The target is the delta subunit of the methyl-viologen-reducing hydrogenase from Thermosulfurimonas, or possibly one domain of it.

Target sequence: MADIKIGILCCHYTNTSDEEDFKGLPADVIMKRFPCSGHIEVADILKTFEEGAEAVLVAGCEKDSCHNISGSVRAEKRVLGARKILEEIGLSGERVRMAFVPRLDSGTFMTEVKSLFEIALNLKSKSKGDGQK

Starting antibody Fv, numbered sequentially along each chain: VH: QVQLQQSGTELVMPGASVKMSCKASGYDFTIYYMHWVKQRPGQGLEWIGSIIPLLDYASHNEKFKGKATLTVDESSSTAYMQLSSLTSEDSAVYFCSRLATLGYGLDYWGQGTSVTVSS VL: DIVLTQSPAILSVSPGERVSFSCRASQNIYNDLHWYQQRTNESPRLIIKYASTLESGIPSRFSGSGSGTDFTLSINSVESEDIADYYCQQSFGFLVTFGGGTKLELK

Predicted starting complex, target first:
Amino acid sequence: MADIKIGILCCHYTNTSDEEDFKGLPADVIMKRFPCSGHIEVADILKTFEEGAEAVLVAGCEKDSCHNISGSVRAEKRVLGARKILEEIGLSGERVRMAFVPRLDSGTFMTEVKSLFEIALNLKSKSKGDGQK
Amino acid sequence: QVQLQQSGTELVMPGASVKMSCKASGYDFTIYYMHWVKQRPGQGLEWIGSIIPLLDYASHNEKFKGKATLTVDESSSTAYMQLSSLTSEDSAVYFCSRLATLGYGLDYWGQGTSVTVSS
Amino acid sequence: DIVLTQSPAILSVSPGERVSFSCRASQNIYNDLHWYQQRTNESPRLIIKYASTLESGIPSRFSGSGSGTDFTLSINSVESEDIADYYCQQSFGFLVTFGGGTKLELK
Repeated sequence: MADIKIGILCCHYTNTSDEEDFKGLPADVIMKRFPCSGHIEVADILKTFEEGAEAVLVAGCEKDSCHNISGSVRAEKRVLGARKILEEIGLSGERVRMAFVPRLDSGTFMTEVKSLFEIALNLKSKSKGDGQK
Repeated sequence: QVQLQQSGTELVMPGASVKMSCKASGYDFTIYYMHWVKQRPGQGLEWIGSIIPLLDYASHNEKFKGKATLTVDESSSTAYMQLSSLTSEDSAVYFCSRLATLGYGLDYWGQGTSVTVSS
Repeated sequence: DIVLTQSPAILSVSPGERVSFSCRASQNIYNDLHWYQQRTNESPRLIIKYASTLESGIPSRFSGSGSGTDFTLSINSVESEDIADYYCQQSFGFLVTFGGGTKLELK
């Protein structure tokens, strides 16, 4: 069990991942899949933080390749809303990120997961530097 | 400027253990992976494992599990690798190297520590 | 595990010649492939990142290309200082793999 948790909320059409895809990553992954990224609400994002995620990635398809054409645009608005809520309670908005991942592009997906982990690591480092959390 | 300064040459007996160091400077030691790489004379590069100091979390090439132990001392910004149960196959130069970000290349390398296991 | 196969093992060239190094991955690694130069008795040096991006301070005669499973490092006019061993390394997963290397030598 790693000292860092990250959350990934994605649609079924985003490249799939299993435990082998995350082999070697020093983080526990909270994975939540939705029929469409447009079903991901601000509450889903905030609940993932309540479950212990240090950072959350919302991953949807590119606009023209998405099963539901407007789903990822809606998800992006929800990510912006979640960022605002986090900032209002004194947390960095960079804790929640939006990514548009083309179908069958596990390279882009993995790049975004790696970037999210680096954000989580930086946030944990700042928390340690600021004293006890 | 990032620097990785490795400990000096080791001449050791078969069956013994050796612990080498890699002292980092010029960057935040705690949030960058430190990698260890083996190179036998006239041979290629072989990844041993990595450690992320903040989490004290190490990953290994399966071949080196049980052979290499990776540790860190955050207060001195120093990474360590211990090799156990030494054989002639362990005679090599061992490099430490920093990973800039997951998915990036190994952008800074130490000068290497030469280990010779005498017969 | 992701295996990287470099070929040929040795390239013999004269100064001014164009040379290419091959690296083949055992699975699709997209563009998550990096190249290193190692001169005799030196540490490796990163020269190309993400298959094709030249690292700062590396001469423009070096270039990288490819994606997926087949990658190429090229030097369009070899200089004597380029005599070295060259390695590819993948970063697609969270574990690291190097290729076996290609030695560049003078004829």

All structures here, and all verdicts on whether a mutation strengthens, weakens or maintains binding, come from computation rather than measurement.

## Design 1: heavy L55W + L102W + G103Q

Heavy L55, in CDR-H2, lies against target I4, P26, F117, L121 and K124. In CDR-H3, heavy L102 contacts target K114 and F117, while heavy G103 grazes K114. Predicted affinity falls sharply relative to the starting design, which is kept. The variant cannot be placed reliably on the target. All three side chains grow, so crowding is plausible, though no single mutation can be blamed.

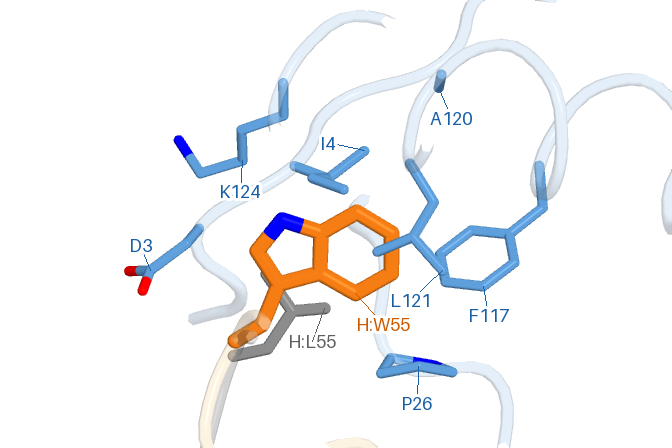
Heavy L55W overlaid on the earlier pose near target I4, P26, F117 and L121, with the old side chain gray, the new one orange and target residues blue. In every panel, a dashed line is a polar contact in that particular model; the description keeps to bonds found in a majority of the models.

## Design 2: heavy Y33R + S59G, light F92I

Heavy Y33, in CDR-H1, rests on target P26, and heavy S59 only brushes G24. Light F92, in CDR-L3, contacts target M110 and hydrogen-bonds to K114 through its backbone. This design underperforms the start in silico by a wide margin and is dropped. Its binding mode is uncertain, but removing two aromatic rings from nonpolar partners may be costly.

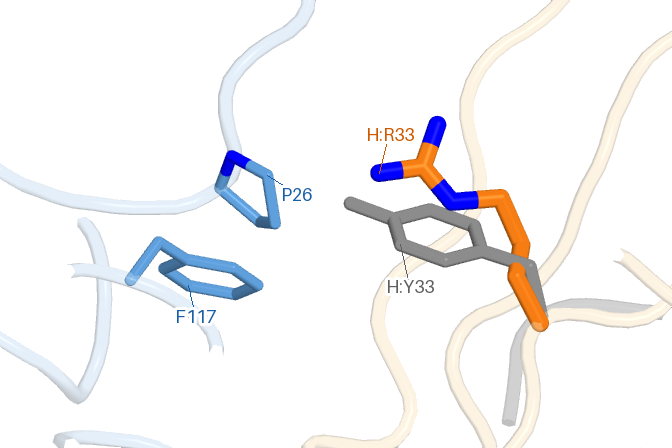
Heavy Y33R overlaid on the earlier pose, with target P26 and F117.

## Design 3: heavy I31W + L102Y

Aromatic residues replace heavy I31, which touches target L121, and heavy L102, which touches K114 and F117. Predicted affinity decreases steeply, so the starting design stays. No dependable pose emerges. As in design 1, a ring at heavy 102 may fit poorly against the target helix, although I31W could equally be responsible.

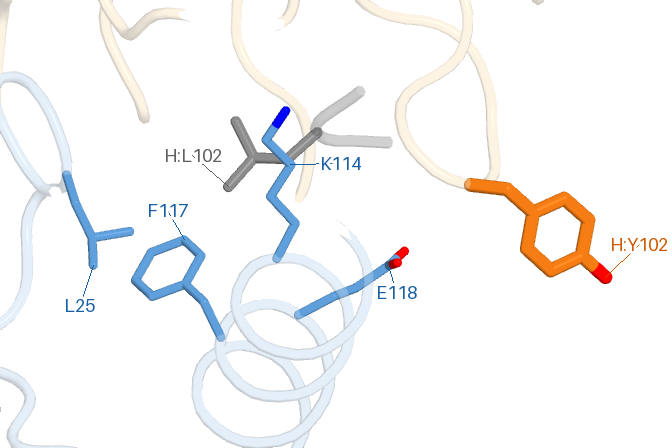
Heavy L102Y overlaid on the earlier pose, with target K114, F117 and E118.

## Design 4: heavy Y33I, light F92Q + F94T

Heavy Y33 covers target P26, and light F92 covers M110. Light F94 reaches further, to target F22, G24, L25, M110 and K114. The variant underperforms the start in silico and is set aside. Its placement is unresolved, but exchanging three rings for smaller or more polar groups probably sacrifices buried hydrophobic surface.

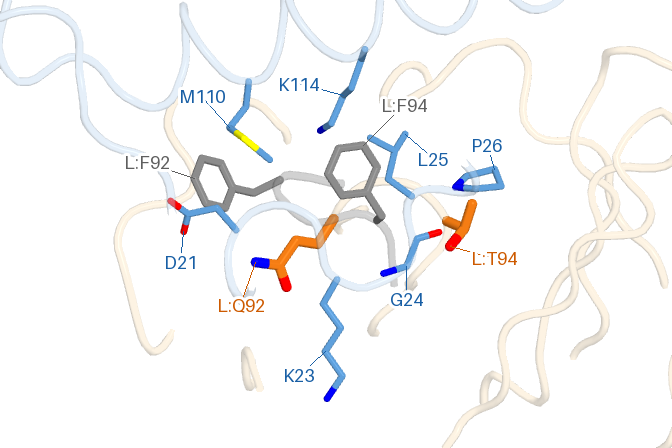
Light F94T + F92Q overlaid on the earlier pose, with target G24, L25, M110 and K114.

## Design 5: heavy L102R, light D32F + S91G

Heavy L102 sits on target K114 and F117. Light D32, in CDR-L1, scarcely reaches K114, to which light S91 makes a backbone hydrogen bond. Predicted affinity rises, and this becomes the best design so far.

Heavy R102 forms a salt bridge with target E118, and light F32 lies against G107 and T111. Light G91 keeps the bond to K114, which needs no side chain. Nearby, light G93 adds another backbone bond to K114, and light F92 gains contact with target S106. Charge pairing and a ring over the open surface at a helical glycine could both help, but their contributions cannot be separated.

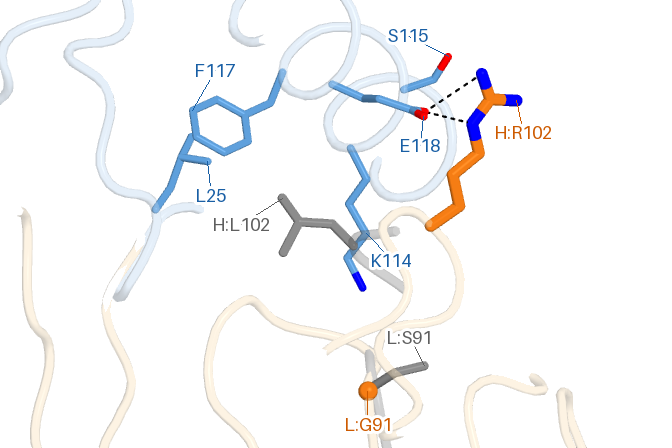
Heavy L102R and light S91G, with target K114, F117 and E118.

## Design 6: heavy L55R, light Y30V + F32Y

Heavy L55 occupies the largely nonpolar patch around target I4, F117 and L121. Light Y30 contacts target S106 and G107, and light F32 contacts G107 and T111. Against design 5, predicted affinity falls markedly, and the mutations are discarded. No credible pose is found. Arginine may be ill suited to that patch, especially beside target K124, though either light mutation could contribute.

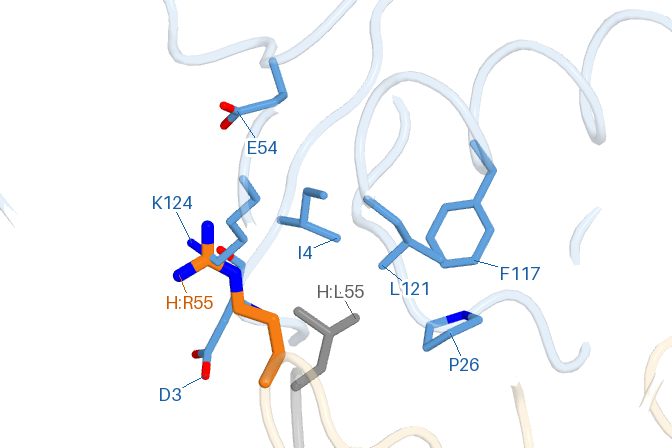
Heavy L55R overlaid on the earlier pose, with target I4, F117, L121 and K124.

## Design 7: light F32I + G93A

Light F32 covers target G107 and T111, while the backbone of light G93 bonds to K114. The pair underperforms design 5 in silico and is not retained. Light I32 now only skims G107 and T111, light A93 loses the hydrogen bond, and light F92 leaves target S106. Isoleucine probably lacks the reach of the ring, and alanine may disfavor a loop conformation that glycine allows.

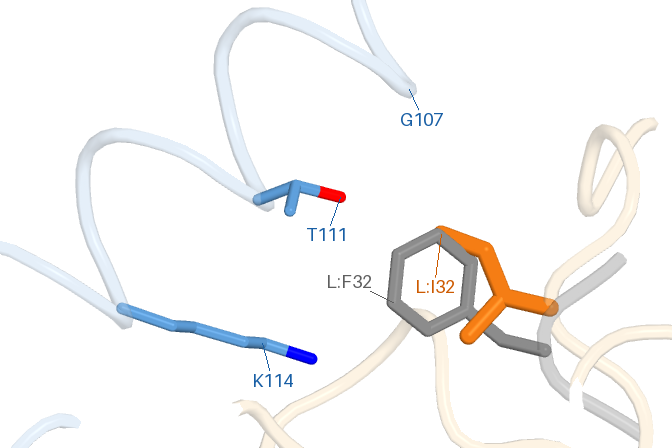
Light F32I, with target G107, T111 and K114.

## Design 8: heavy Y33I + I52R, light G93T

In design 5, heavy Y33 touches target P26 and F117, heavy I52 touches P26 and L121, and light G93 bonds to K114. A large decrease in predicted affinity follows, leaving design 5 in place. Without a trustworthy pose, the cause is open: a lost ring, a charge among nonpolar residues and a stiffer CDR-L3 are all candidates.

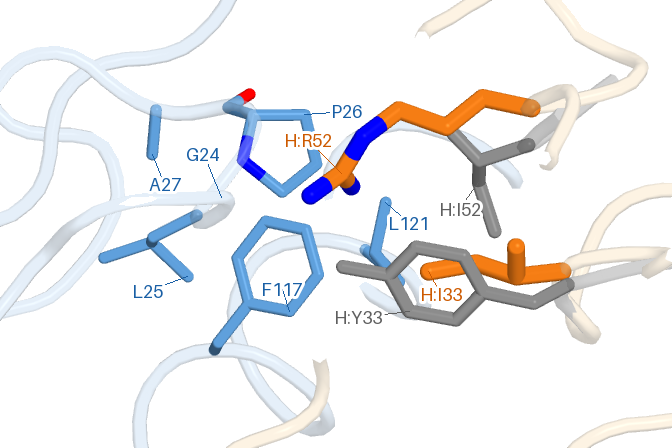
Heavy I52R + Y33I overlaid on the earlier pose, with target P26, F117 and L121.

## Design 9: light F94R + L95I

Light F94 lies between the target segment F22–L25 and helix residues M110 and K114, with light L95 alongside on K23 and G24. This design greatly underperforms design 5 in silico and is abandoned. Its orientation on the target is unclear. L95I is conservative, so suspicion falls more on arginine entering a mostly hydrophobic site next to a lysine.

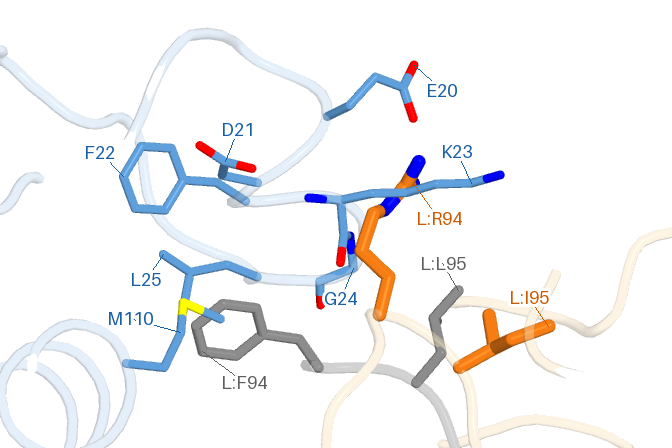
Light F94R + L95I overlaid on the earlier pose, with target F22, K23, G24, L25 and M110.

## Design 10: heavy Y32H + Y57W

Heavy Y32, in CDR-H1, has no persistent contact with the target, and heavy Y57, in CDR-H2, touches only target P26. Predicted affinity increases over design 5, making this the best design so far. Heavy W57 spreads across target G24, L25 and P26, and light Y30 gains contact with target D105. Heavy H32 remains disengaged. The broader indole surface is the likelier source of the gain, although an indirect effect of H32 is possible.

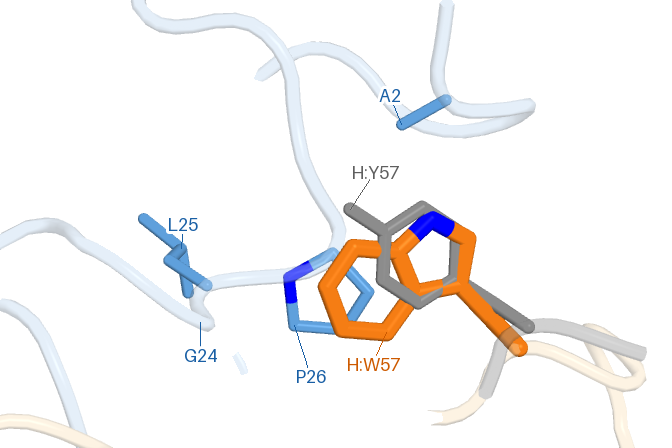
Heavy Y57W, with target G24, L25 and P26.

## Design 11: heavy W57L

Leucine alone replaces heavy W57, which spans target G24–P26. Predicted affinity falls far below that of design 10, so tryptophan stays. Heavy L57 touches target A2 and P26 but misses G24 and L25, and light Y30 loses target D105. This isolated mutation shows that position 57 matters, and suggests that the loop needs a broad, flat partner more than hydrophobicity alone.

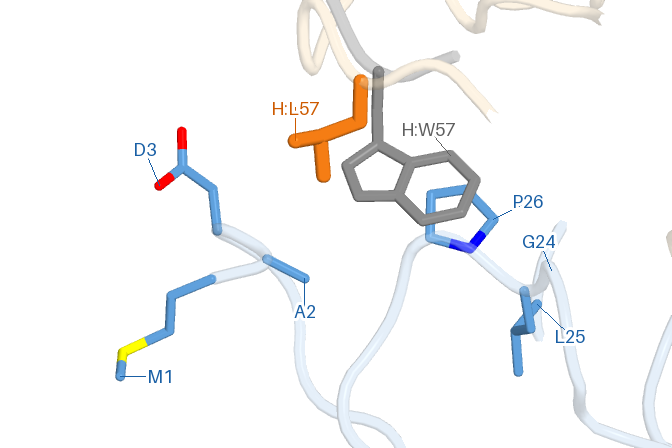
Heavy W57L, with target A2, G24, L25 and P26.

## Design 12: light F32E + G93R

In design 10, light F32 contacts target G107, M110, T111 and K114, and light G93 maintains its backbone bond to K114. The variant underperforms heavily in silico and is not carried forward. Light E32 hydrogen-bonds to target T111, and light R93 forms salt bridges with E20 and D21. However, the ring's packing, the bond from position 93 to K114 and the light Y30 contact with target D105 all disappear. The new polar pairs, which must compete with water, apparently cannot compensate.

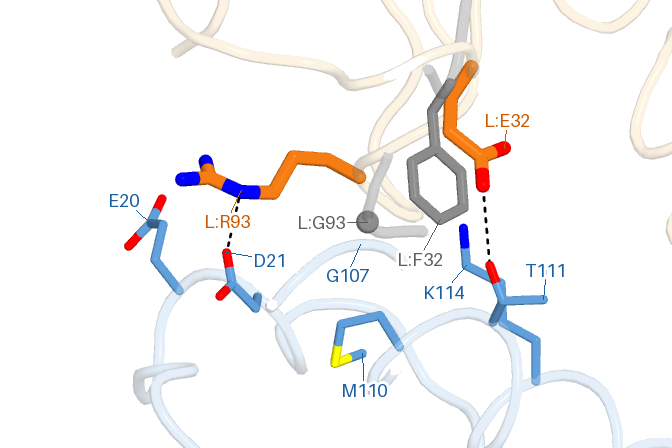
Light F32E + G93R, with target E20, D21, T111 and K114.

## Design 13: heavy W57Y + S59D, light F92Y

Heavy W57 covers target G24–P26, and heavy S59 grazes G24. Light F92 contacts target D21 and M110, with a backbone bond to K114. Predicted affinity decreases, and design 10 stands. Heavy Y57 reaches only P26, while heavy D59 stays marginal. Light Y92 gains a hydrogen bond to D21 but loses the one to K114, and light Y30 again leaves target D105. Reduced loop coverage would agree with designs 10 and 11, though it is not isolated here.

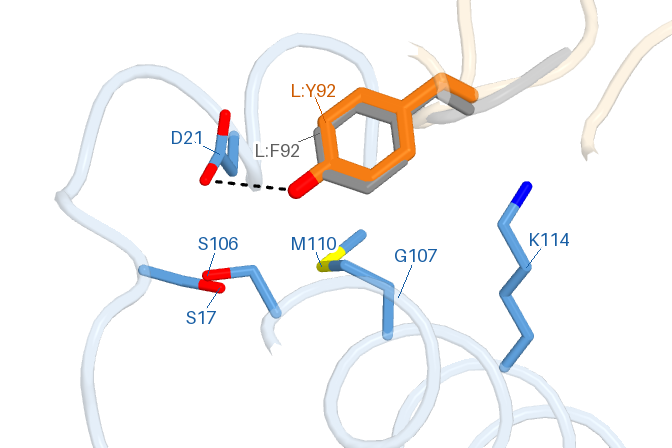
Light F92Y, with target D21, M110 and K114.

## Design 14: heavy G105D

Heavy G105, in CDR-H3, makes no lasting contact with the target. With aspartate there, the design outperforms design 10 in silico and becomes the best design so far.

Heavy D105 also stays clear of the target, but contacts shift elsewhere. Heavy T101 now packs against and hydrogen-bonds to target E118, and heavy I52 moves from target P26 to F117. Heavy R102 loses a backbone bond to E118 while keeping its salt bridge, and light Y30 loses target D105. The mutation may steady CDR-H3, but the contacts alone do not explain the gain.

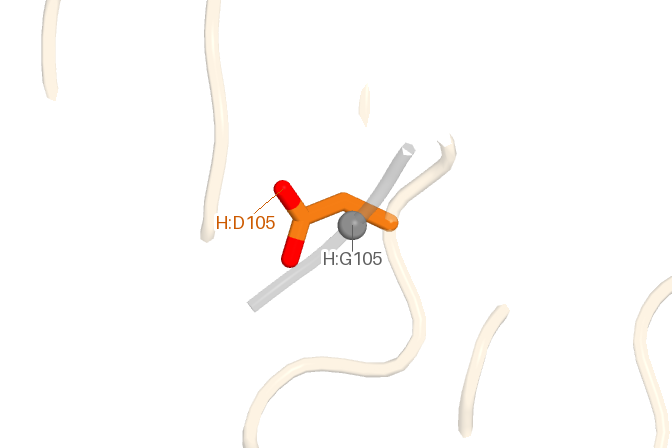
Heavy G105D, with no target residue close enough to be drawn.

## Design 15: heavy D28G, light F92Q + F94M

Heavy D28, in CDR-H1, just reaches target S125. Light F92 lies on target S106 and M110, and light F94 contacts D21, F22, G24, L25, M110, V113 and K114. Predicted affinity falls steeply from design 14, and the mutations are rejected. No reliable pose is obtained. As in design 4, both CDR-L3 rings are lost, and flexible side chains may fill their space poorly.

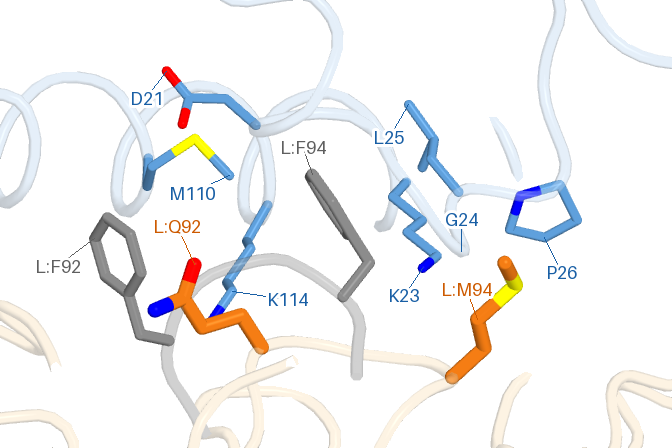
Light F94M + F92Q overlaid on the earlier pose, with target D21, G24, L25, M110 and K114.

## The resulting antibody and its target

Design 14 is the best overall, carrying heavy Y32H + Y57W + L102R + G105D and light D32F + S91G. Its predicted affinity is far above that of the start, although the modelled interface is only moderately certain.

Final sequence: VH: QVQLQQSGTELVMPGASVKMSCKASGYDFTIHYMHWVKQRPGQGLEWIGSIIPLLDWASHNEKFKGKATLTVDESSSTAYMQLSSLTSEDSAVYFCSRLATRGYDLDYWGQGTSVTVSS VL: DIVLTQSPAILSVSPGERVSFSCRASQNIYNFLHWYQQRTNESPRLIIKYASTLESGIPSRFSGSGSGTDFTLSINSVESEDIADYYCQQGFGFLVTFGGGTKLELK

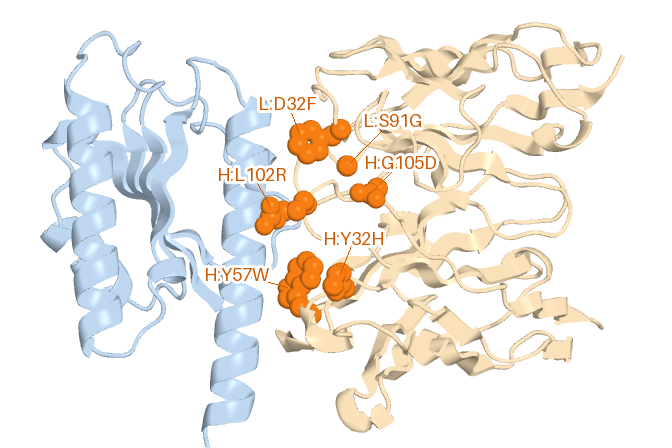
The final complex, with the target pale blue, the antibody pale orange and the side chains that differ from the start as orange spheres.

The predictions favor a mostly hydrophobic surface spanning the target's K23–P26 loop and the helical face from S106 to K128. Over the loop, they favor tryptophan at heavy 57 and tyrosine at heavy 33, with aliphatic residues at heavy 31, 52, 54 and 55 around target L121. Aromatic residues at light 30, 32, 92 and 94 cover the start of the helix and the adjoining F22–L25 segment. Glycines at light 91 and 93 offer their backbones to target K114, while heavy R102 and T101 engage E118. Aspartate at heavy 105 appears to help indirectly.

The predictions discourage shrinking the contacting rings, placing charges on the nonpolar patches, replacing light G93, and putting aromatic bulk at heavy 55 or 102. Only the mutations W57L and G105D in the heavy chain were tested singly, so the other preferences are inferred from combinations.